Sequence changes in a nanobody directed at a bacterial YggS family enzyme

The target was a YggS family pyridoxal phosphate-dependent enzyme from Bacteria, and the binder was a nanobody, a single antibody domain that meets its target mainly through three loops, CDR1, CDR2 and CDR3. The reported structures and changes in binding are a computational model's predictions; none was observed in an experiment. Residues are numbered sequentially along each chain shown.

Target sequence: MQEARAKIPLLPSHLRWHFIGHLQKNKIRHALPLFEMIHSVDSLGLAQAIDRIAQEDGLHLRILLEVNVAGEGSKFGFKTTTLRAELESLLMLSRLSIEGLMCIPPLAEEPEASRRYFVELRELRDAIEKEFQVKLPQLSMGMTNDYSVAVEEGATLVRVGTAIFGERRRRNTD

Starting nanobody sequence: QVQLQESGGGLVQAGGSLRLSCAASGNSYRIYVMGWYRQAPGKEREFVAAISRSGNTKYADSVKGRFTISRDNAKNTVYLQMNSLKPEDTAVYYCASNNGRYWGQGTQVTVSS

The two are predicted to dock like this:
Amino acid sequence: MQEARAKIPLLPSHLRWHFIGHLQKNKIRHALPLFEMIHSVDSLGLAQAIDRIAQEDGLHLRILLEVNVAGEGSKFGFKTTTLRAELESLLMLSRLSIEGLMCIPPLAEEPEASRRYFVELRELRDAIEKEFQVKLPQLSMGMTNDYSVAVEEGATLVRVGTAIFGERRRRNTD
Amino acid sequence: QVQLQESGGGLVQAGGSLRLSCAASGNSYRIYVMGWYRQAPGKEREFVAAISRSGNTKYADSVKGRFTISRDNAKNTVYLQMNSLKPEDTAVYYCASNNGRYWGQGTQVTVSS
């Protein structure tokens, strides 16, 4: 977040910035004008906070919903049952465009070990589209070591940002 | 695959009322959220009201207390009752579903002073 605030003015203006890290509620107002899309929306409470600040500041935001495909091993991301139960409330938020889903599966030595998580995310997206009659075109999944597997399973956005910003916070380091 | 058709727009004097309707057809049994947006000339499209399949509602601050959204799930129709209309309410009103995945063609509401 603070690193992005320092770097964005120094970089080419045609770059499209996406926020993937954990977004603390007290940082929302500073993040919203910097990023085209926020991938890490992982609770109704966070989505509601973003919506309220976007309304106050006259913004419309594109978001992805982060899903916890790994289960008990991580504290981030919607559980799938919670996402389905709360999706109607998320769809009621007028300043947010929900464009898809995101996951960060557990780190694995072999890229093929991540495939099942990418399949799970895609299948969840497809089920939600059918059940709620929404269009969710984006699947943000896959990183430097497994993006080829993710693309085979339908990824539309991959994350290879360590070359630009250095080391990123790992999903389960805290 | 979902079609939305608005009706009920027109010309009304300030202080008057109009009721807008939006009928959904096609594969509409899965529309969970329906709502209304409006756009005045030269302005951004703005949110007016929304209603979920379960009856939960949300309103823009500018219309609270004057507008009421309601829904007939059996007819797949949503209504916007607009009371105490002001010239500032003049706009094209669009029915929308599921955060704007489907839009109607719009109906003009003109409030004369």
């Amino acid at each position: 977040m603070q690193e992005a605030r320092a770097k964005i003015p120094l970089l080419p203006s045609h770059l499209r910035w996406h926020f993937i890290g954990h977004l603390q509620k007290n940082k929302i107002r500073h993040a919203l004008p910097l990023f085209e899309m926020i991938h890490s929306v992982d609770s109704l409470g966070l989505a509601q906070a973003i919506d309220r600040i976007a309304q106050e500041d006259g913004l419309h935001l594109r978001i992805l919903l982060e899903v916890n495909v790994a289960g008990e091993g991580s504290k981030f991301g919607f559980k799938t049952t919670t996402l389905r139960a709360e999706l109607e409330s998320l769809l009621m938020l007028s300043r947010l465009s929900i464009e898809g889903l995101m996951c960060i599966p557990p780190l694995a030595e072999e890229p093929e070990a991540s495939r099942r998580y990418f399949v799970e995310l895609r299948e969840l997206r497809d089920a939600i589209e059918k059940e709620f009659q929404v269009k969710l075109p984006q699947l943000s999944m896959g990183m430097t070591n497994d993006y080829s597997v993710a693309v085979e399973e339908g990824a539309t956005l991959v994350r290879v940002g360590t070359a630009i910003f250095g080391e990123r916070r790992r999903r389960n380091t805290d | 695959q979902v079609q939305l058709q608005e009706s009920g727009g027109g010309l009304v004097q300030a202080g008057g009322s109009l009721r807008l309707s939006c009928a959904a057809s096609g594969n509409s049994y899965r529309i969970y959220v329906m709502g209304w947006y409006r756009q005045a000339p030269g302005k951004e499209r703005e949110f007016v009201a929304a209603i979920s399949r379960s009856g939960n509602t949300k309103y823009a601050d500018s219309v609270k207390g004057r507008f009421t959204i309601s829904r007939d799930n059996a007819k797949n129709t949503v209504y916007l009752q607009m009371n105490s209309l002001k010239p500032e309410d003049t706009a094209v009103y669009y029915c929308a579903s599921n955060n704007g995945r489907y839009w109607g063609q719009g109906t003009q509401v003109t409030v004369s002073s």

The site on the target combined helical residues (Asp51, Glu88, Leu91, Met92, Lys130, Glu131 and Phe132), a strand (Leu96, Ser97 and Ile98) and loop residues (Leu93, Ser94, Gln133, Val134 and Lys135). It therefore offered greasy side chains, a few charges and exposed backbone. In the starting design, binder Lys58 formed a salt bridge with target Asp51, CDR1 residues Tyr32 and Val33 lay against Phe132 and against Leu91 and Met92, and CDR3 residues Asn98, Asn99 and Arg101 hydrogen-bonded to the target's backbone. Each trial below was compared with the working design, meaning the best found up to that point.

The first trial combined T57A in CDR2 with G100R and R101Q in CDR3. With T57A/G100R/R101Q, predicted binding improved by a large margin. Gly100 had made no steady contact, whereas Arg100 hydrogen-bonded to the backbone of target Leu93 and Leu96 and lay against Ser94. Gln101 exchanged Arg101's hydrogen bond to the Val134 backbone for one to the Lys135 backbone. Residue 57 only grazed Met92 before and after. The long, polar Arg100 probably helped, though the three substitutions were not separated. All three were carried forward.

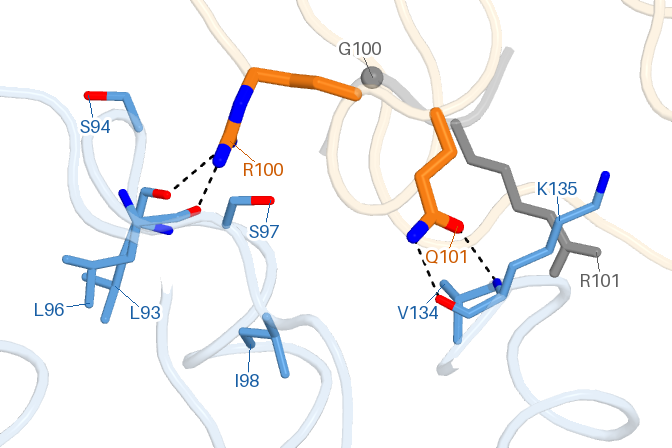
Close-up of R101Q and G100R near target residues Leu93, Ser94, Leu96, Val134 and Lys135, with the old side chains in gray, the new ones in orange and the target in blue. The close-ups each come from a single predicted structure, whose polar contacts are dashed; only those that persist from model to model count as bonds in the text.

The next trial paired R53S in CDR2 with N98A in CDR3. The model expected R53S/N98A to bind the target more tightly than the working design. Ser53 kept the backbone hydrogen bond to target Glu88 and added one from its side chain. Ala98 gave up Asn98's hydrogen bonds to the backbone of Phe132 and Gln133, and touched Leu91 and Val134 only lightly. A small, nonpolar residue may suit those two neighbours, but the contacts do not show which substitution mattered. Both were kept.

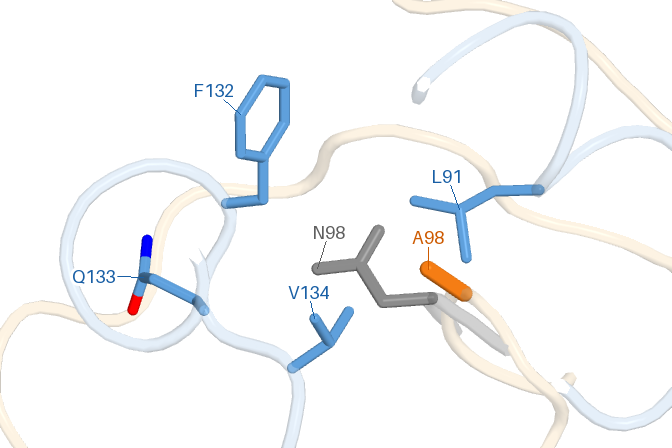
Close-up of N98A, with target residues Leu91, Phe132, Gln133 and Val134 drawn.

The third trial brought together S28L in CDR1, S52Y in CDR2 and R100I in CDR3. The predicted affinity class for S28L/S52Y/R100I was badly compromised. In the working design Ser52 had rested on target Glu88 and Met92, and Arg100 had bonded to the Leu96 backbone. The model gave no reliable placement for the new complex, so the replacement contacts cannot be read. Isoleucine cannot supply arginine's hydrogen bond, which may have contributed. The working design stood.

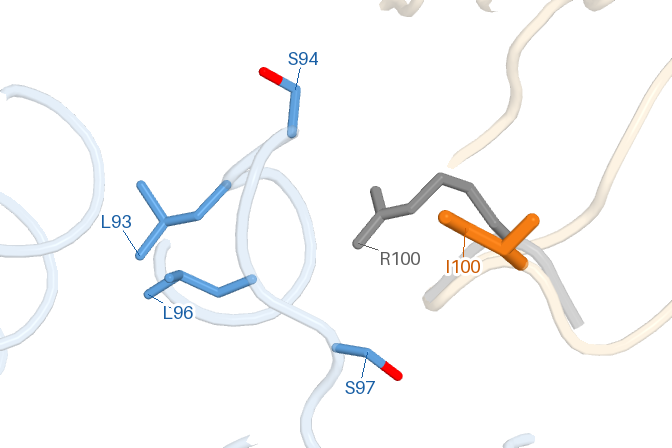
Close-up of R100I, with target residues Leu93, Ser94, Leu96 and Ser97 drawn.

Two conservative CDR1 substitutions, Y29F and V33I, were then tried. Variant Y29F/V33I behaved in the prediction as a binder equivalent to the working design. Ile33 retained Val33's contacts with target Glu88, Leu91 and Met92, as expected of a side chain only slightly larger and equally nonpolar. Phe29 met Gln133 more weakly than Tyr29 had, and the backbone hydrogen bond from Arg30 to Gln133 disappeared, without a visible penalty. Neither substitution was adopted.

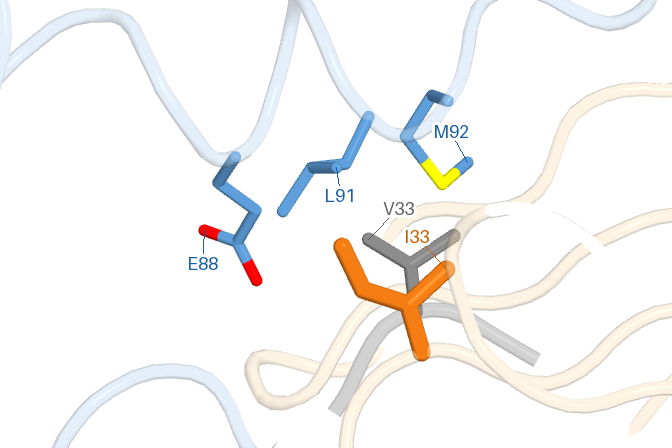
Close-up of V33I, with target residues Glu88, Leu91 and Met92 drawn.

The following trial joined V33K in CDR1 to R100N in CDR3. Predicted binding with V33K/R100N worsened greatly. Val33 had sat against Glu88, Leu91 and Met92, and Arg100 against Ser94. No trustworthy arrangement emerged for the variant, so its contacts are unknown. A charged lysine is likely to be poorly suited to the greasy Leu91 and Met92, although the loss of Arg100 could equally be responsible. The working design was unchanged.

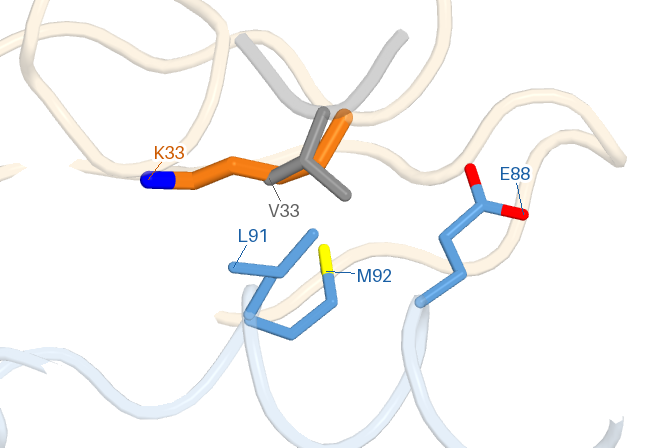
Close-up of V33K, with target residues Glu88, Leu91 and Met92 drawn.

Y32A in CDR1 was next combined with R100A and Y102H in CDR3. The consequence of Y32A/R100A/Y102H for predicted complex formation was a loss. Ala32 still rested on target Phe132 and also reached Glu88, but Ala100 had no steady contact, so Arg100's hydrogen bond to the Leu96 backbone and its packing on Ser94 were gone. His102 lost Tyr102's slight touch on Lys135. The missing arginine contacts are a plausible cause, not an isolated one. Nothing was carried forward.

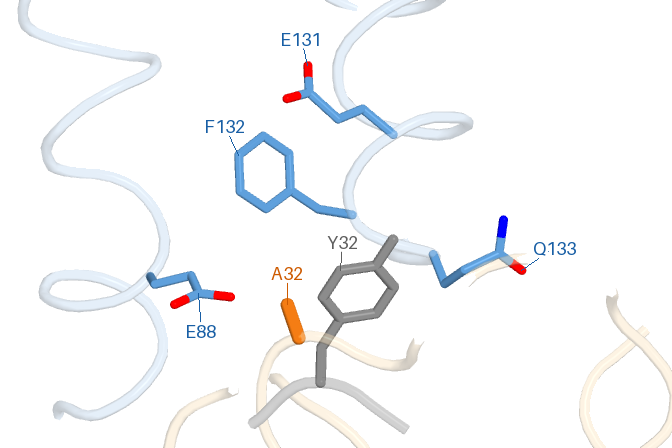
Close-up of Y32A, with target residues Glu88, Glu131, Phe132 and Gln133 drawn.

Three threonines were then introduced, S28T and Y32T in CDR1 and S52T in CDR2. With S28T/Y32T/S52T, predicted binding improved. Tyr32 had only packed on target Phe132; Thr32 packed on Phe132 and Gln133 and added a side-chain hydrogen bond to the Phe132 backbone. Thr52 kept its place against Glu88 and Met92, and Thr28 still only brushed Gln133. The new bond makes Thr32 the likeliest contributor, though the three arrived together. All three joined the working design.

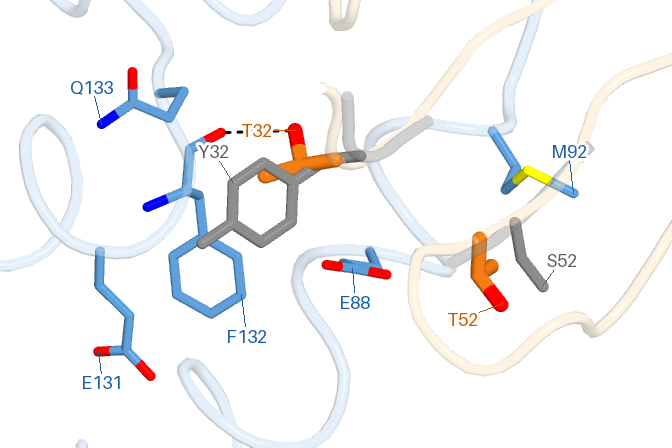
Close-up of Y32T and S52T, with target residues Glu88, Met92, Glu131, Phe132 and Gln133 drawn.

A trial within CDR2 paired S54K with N56V. The model expected S54K/N56V to bind the target just as the working design did. Residue 54 made only slight contact with target Glu88 as serine or as lysine, and residue 56 likewise with Met92 as asparagine or as valine. Such peripheral positions probably have little influence; even a positive charge near Glu88 brought no predicted benefit. The substitutions were left out.

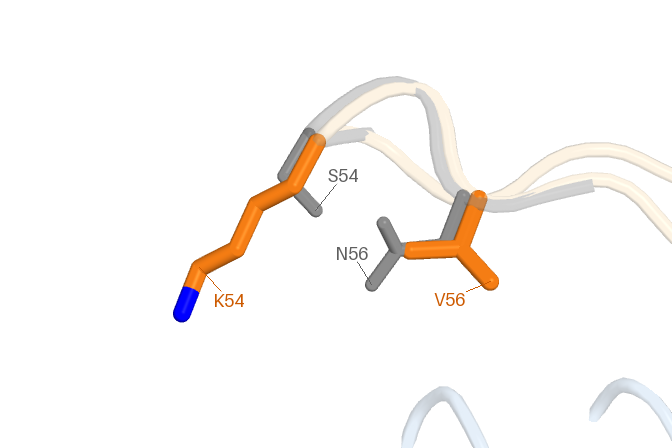
Close-up of S54K and N56V, where no target residue is close enough to be drawn.

I51Q in CDR2 was tried together with N99D and Y102F in CDR3. The predicted affinity class for I51Q/N99D/Y102F was compromised. Asn99 had packed on target Leu91, Ser97, Ile98 and Val134 and bonded to the Ile98 backbone. Asp99 kept only the Val134 packing and bonded instead to the Lys135 backbone, while Gln101 lost its own bond there. Gln51 touched Met92 as lightly as Ile51 had. The negatively charged Asp99 was probably a poorer fit, but its partners cannot be excluded. The working design remained in place.

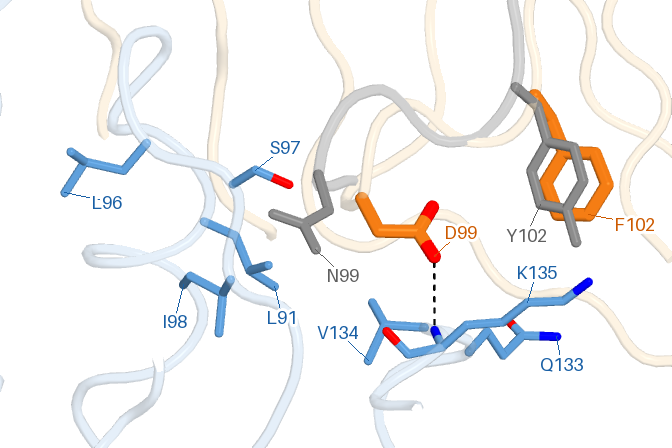
Close-up of N99D and Y102F, with target residues Leu91, Ser97, Ile98, Val134 and Lys135 among those drawn.

A50V and S54T, both in CDR2, followed. Variant A50V/S54T behaved in the prediction as a binder equivalent to the working design. Val50 packed on target Met92 as Ala50 had, and Thr54 met Glu88 as slightly as Ser54. Val33 lost its packing on Met92, without a visible cost. The added bulk at position 50 was apparently tolerated, since both side chains are nonpolar. The working design was retained.

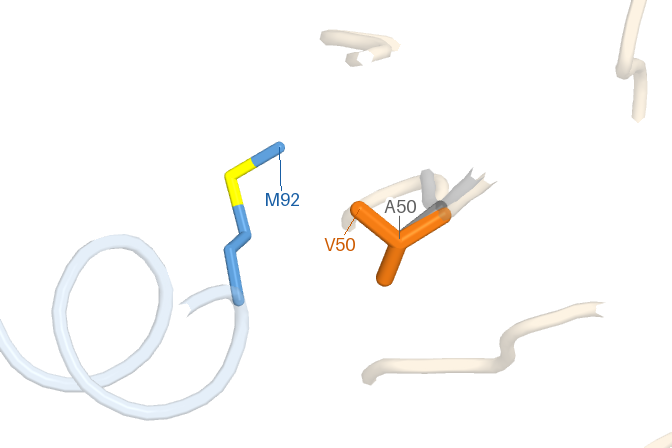
Close-up of A50V, with target residue Met92 drawn.

The next trial reversed two earlier changes, with T52S in CDR2 and A98N in CDR3. Predicted binding with T52S/A98N worsened. Ser52 kept Met92 but lost its packing on target Glu88. Asn98 regained a hydrogen bond to the Gln133 backbone but no longer packed on Leu91, and Thr32 lost its bond to the Phe132 backbone. The recovered bond evidently did not compensate, perhaps because polar Asn98 suits Leu91 less well than alanine. Thr52 and Ala98 stayed.

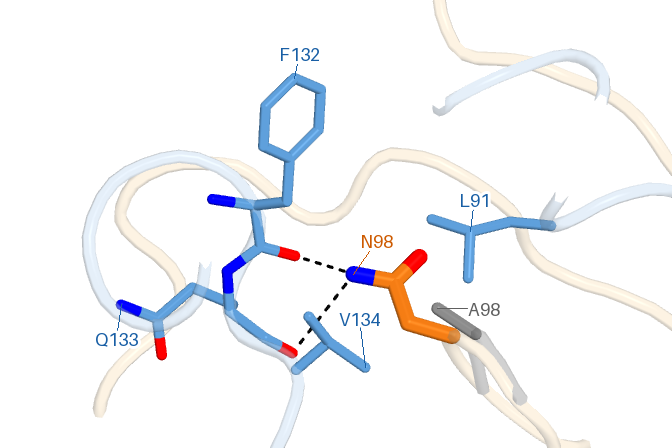
Close-up of A98N, with target residues Leu91, Phe132, Gln133 and Val134 drawn.

V33A in CDR1, A57T in CDR2 and R100Q in CDR3 were then combined. The consequence of V33A/A57T/R100Q for predicted complex formation was a loss. Ala33 only skimmed target Glu88 and Met92 and left Leu91 uncovered. Gln100 kept the packing on Ser94 and bonded to the Leu93 backbone, but gave up the Leu96 backbone. Thr57 had no steady contact. The smaller Ala33 probably covered the greasy surface less well, though the shorter Gln100 may also have mattered. No substitution was adopted.

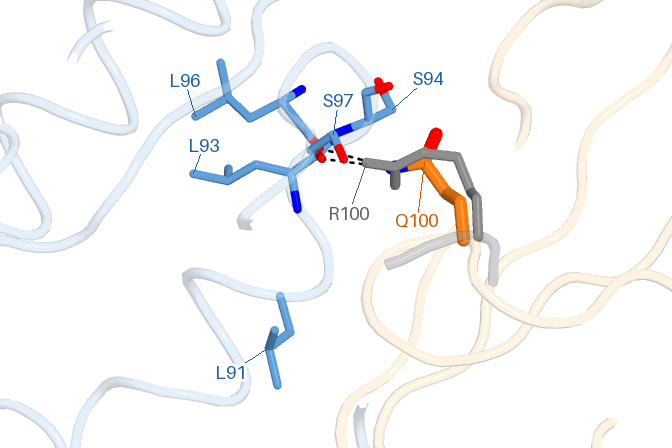
Close-up of R100Q, with target residues Leu91, Leu93, Ser94, Leu96 and Ser97 drawn.

Larger nonpolar or aromatic residues were tested through A57L in CDR2 and R100Y and Q101F in CDR3. With A57L/R100Y/Q101F, predicted binding weakened severely. The model could not position this variant dependably, so only the lost contacts are known: Arg100's bond to the Leu96 backbone and Gln101's to the Lys135 backbone. Phenylalanine cannot replace the latter with its side chain, one possible reason among several. The working design was not altered.

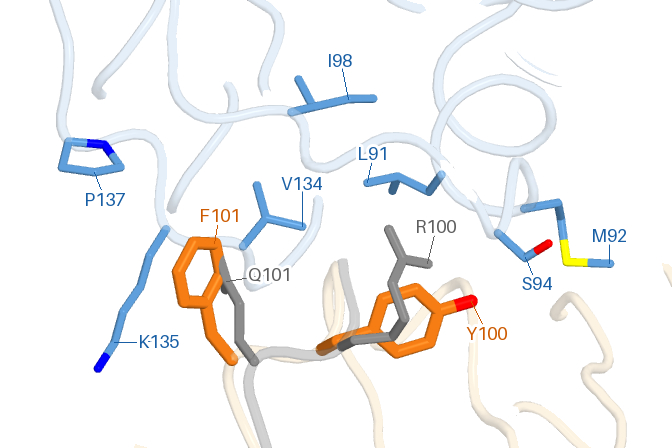
Close-up of R100Y and Q101F, with target residues Ser94, Ile98, Val134 and Lys135 among those drawn.

I31L in CDR1 was joined to T52N in CDR2 and A98N in CDR3. The model expected I31L/T52N/A98N to bind the target more loosely than the working design. Residue 31 had no steady contact in either form. Asn52 lost the packing on target Glu88, and Asn98 bonded to the backbone of Phe132 and Gln133 but left Leu91. Arg30 gained a salt bridge with Glu131, yet Thr32 lost its bond to the Phe132 backbone. As before, polar Asn98 may suit Leu91 poorly. The working design was kept.

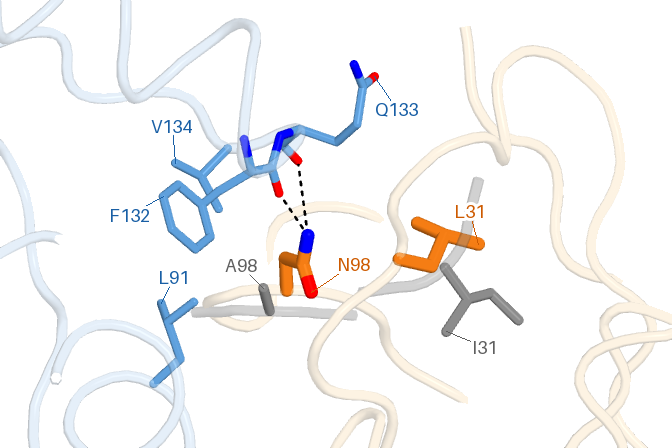
Close-up of A98N and I31L, with target residues Leu91, Phe132, Gln133 and Val134 drawn.

T32V in CDR1 was paired with R100S in CDR3. The predicted affinity class for T32V/R100S was severely compromised. Val32 packed on target Glu88 and Phe132 but lacked Thr32's hydrogen bond to the Phe132 backbone. Ser100 made no steady contact, ending Arg100's bond to the Leu96 backbone. Valine is close to threonine in size but has no hydroxyl group, so lost polar contact at both positions is the likely reason; their shares cannot be divided. Thr32 and Arg100 remained.

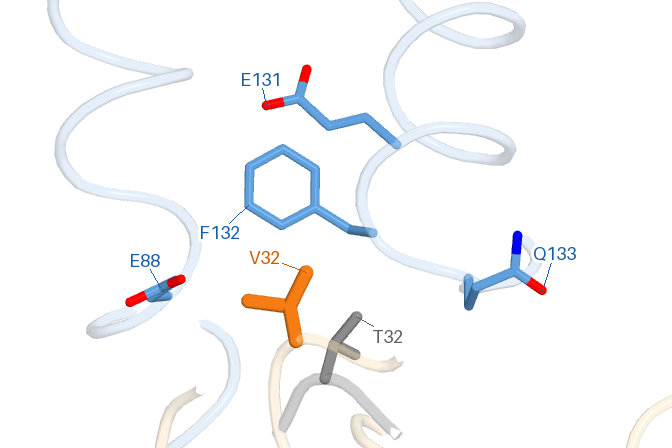
Close-up of T32V, with target residues Glu88, Glu131, Phe132 and Gln133 drawn.

Y29D in CDR1 was tried with Q101R in CDR3. Variant Y29D/Q101R behaved in the prediction as a greatly compromised binder. Tyr29 had packed on target Gln133, and Gln101 had packed on Lys135 and bonded to its backbone. The predicted complex was too uncertain to show what replaced these contacts. Arginine's positive charge beside Lys135 may have been unfavourable, but the loss of aromatic Tyr29 is an equally open explanation. Neither substitution was taken up.

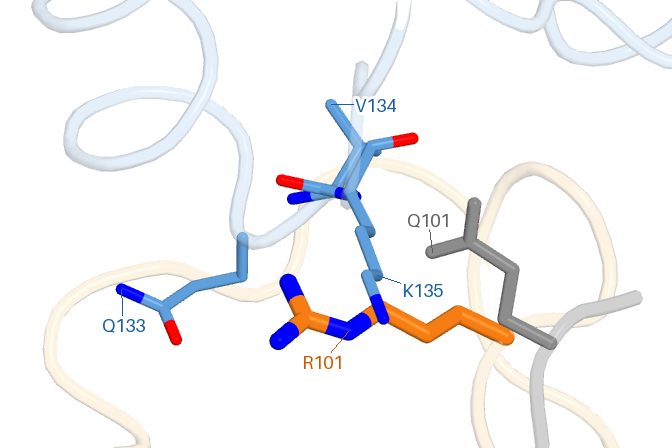
Close-up of Q101R, with target residues Gln133, Val134 and Lys135 drawn.

The best design overall was thus the one reached with S28T/Y32T/S52T, which also carried T57A, G100R, R101Q, R53S and N98A. It was predicted to bind far better than the starting nanobody, with a confidently modelled interface.

Final nanobody sequence: QVQLQESGGGLVQAGGSLRLSCAASGNTYRITVMGWYRQAPGKEREFVAAITSSGNAKYADSVKGRFTISRDNAKNTVYLQMNSLKPEDTAVYYCASANRQYWGQGTQVTVSS

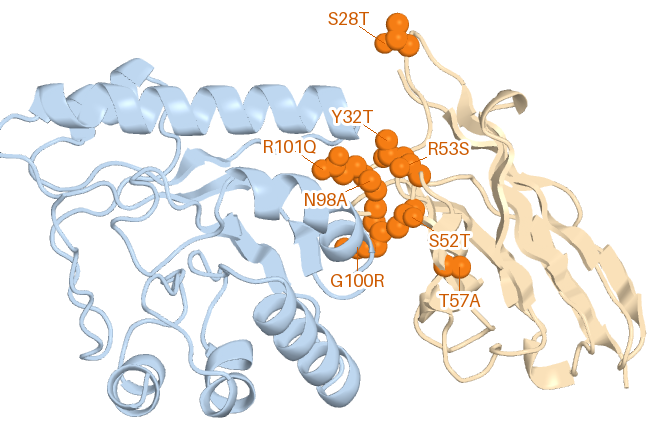
The whole final complex, with the target in pale blue, the binder in pale orange and the side chains that differ from the start as orange spheres.

Taken together, the predictions favored a binder that set modest nonpolar side chains against the target's greasy patch and reached its exposed backbone with polar ones. At position 33, valine or isoleucine suited Glu88, Leu91 and Met92, while lysine and alanine appeared only in weakened combinations. At position 98, alanine was favored beside Leu91 and Val134; asparagine returned twice, each time with a change at position 52 and a predicted loss. Threonine at 52 therefore looked suitable, but its own share is unresolved.

Among the polar positions, arginine at 100 was the most consistent preference. Isoleucine, asparagine, alanine, glutamine, tyrosine and serine all accompanied predicted losses there, though never alone. Threonine at 32, asparagine at 99 and glutamine at 101 were favored for side-chain bonds to the backbone of Phe132, Ile98 and Lys135 respectively. Ser53 bonded to Glu88, and Lys58, never varied, kept its salt bridge with Asp51. Positions 54 and 56 tolerated change, as did 50 when it stayed small and nonpolar. The predictions advise against charge at 33, loss of the long polar side chain at 100, and bulky aromatic residues at 100 and 101, with the reservation that each of these was tested only in company.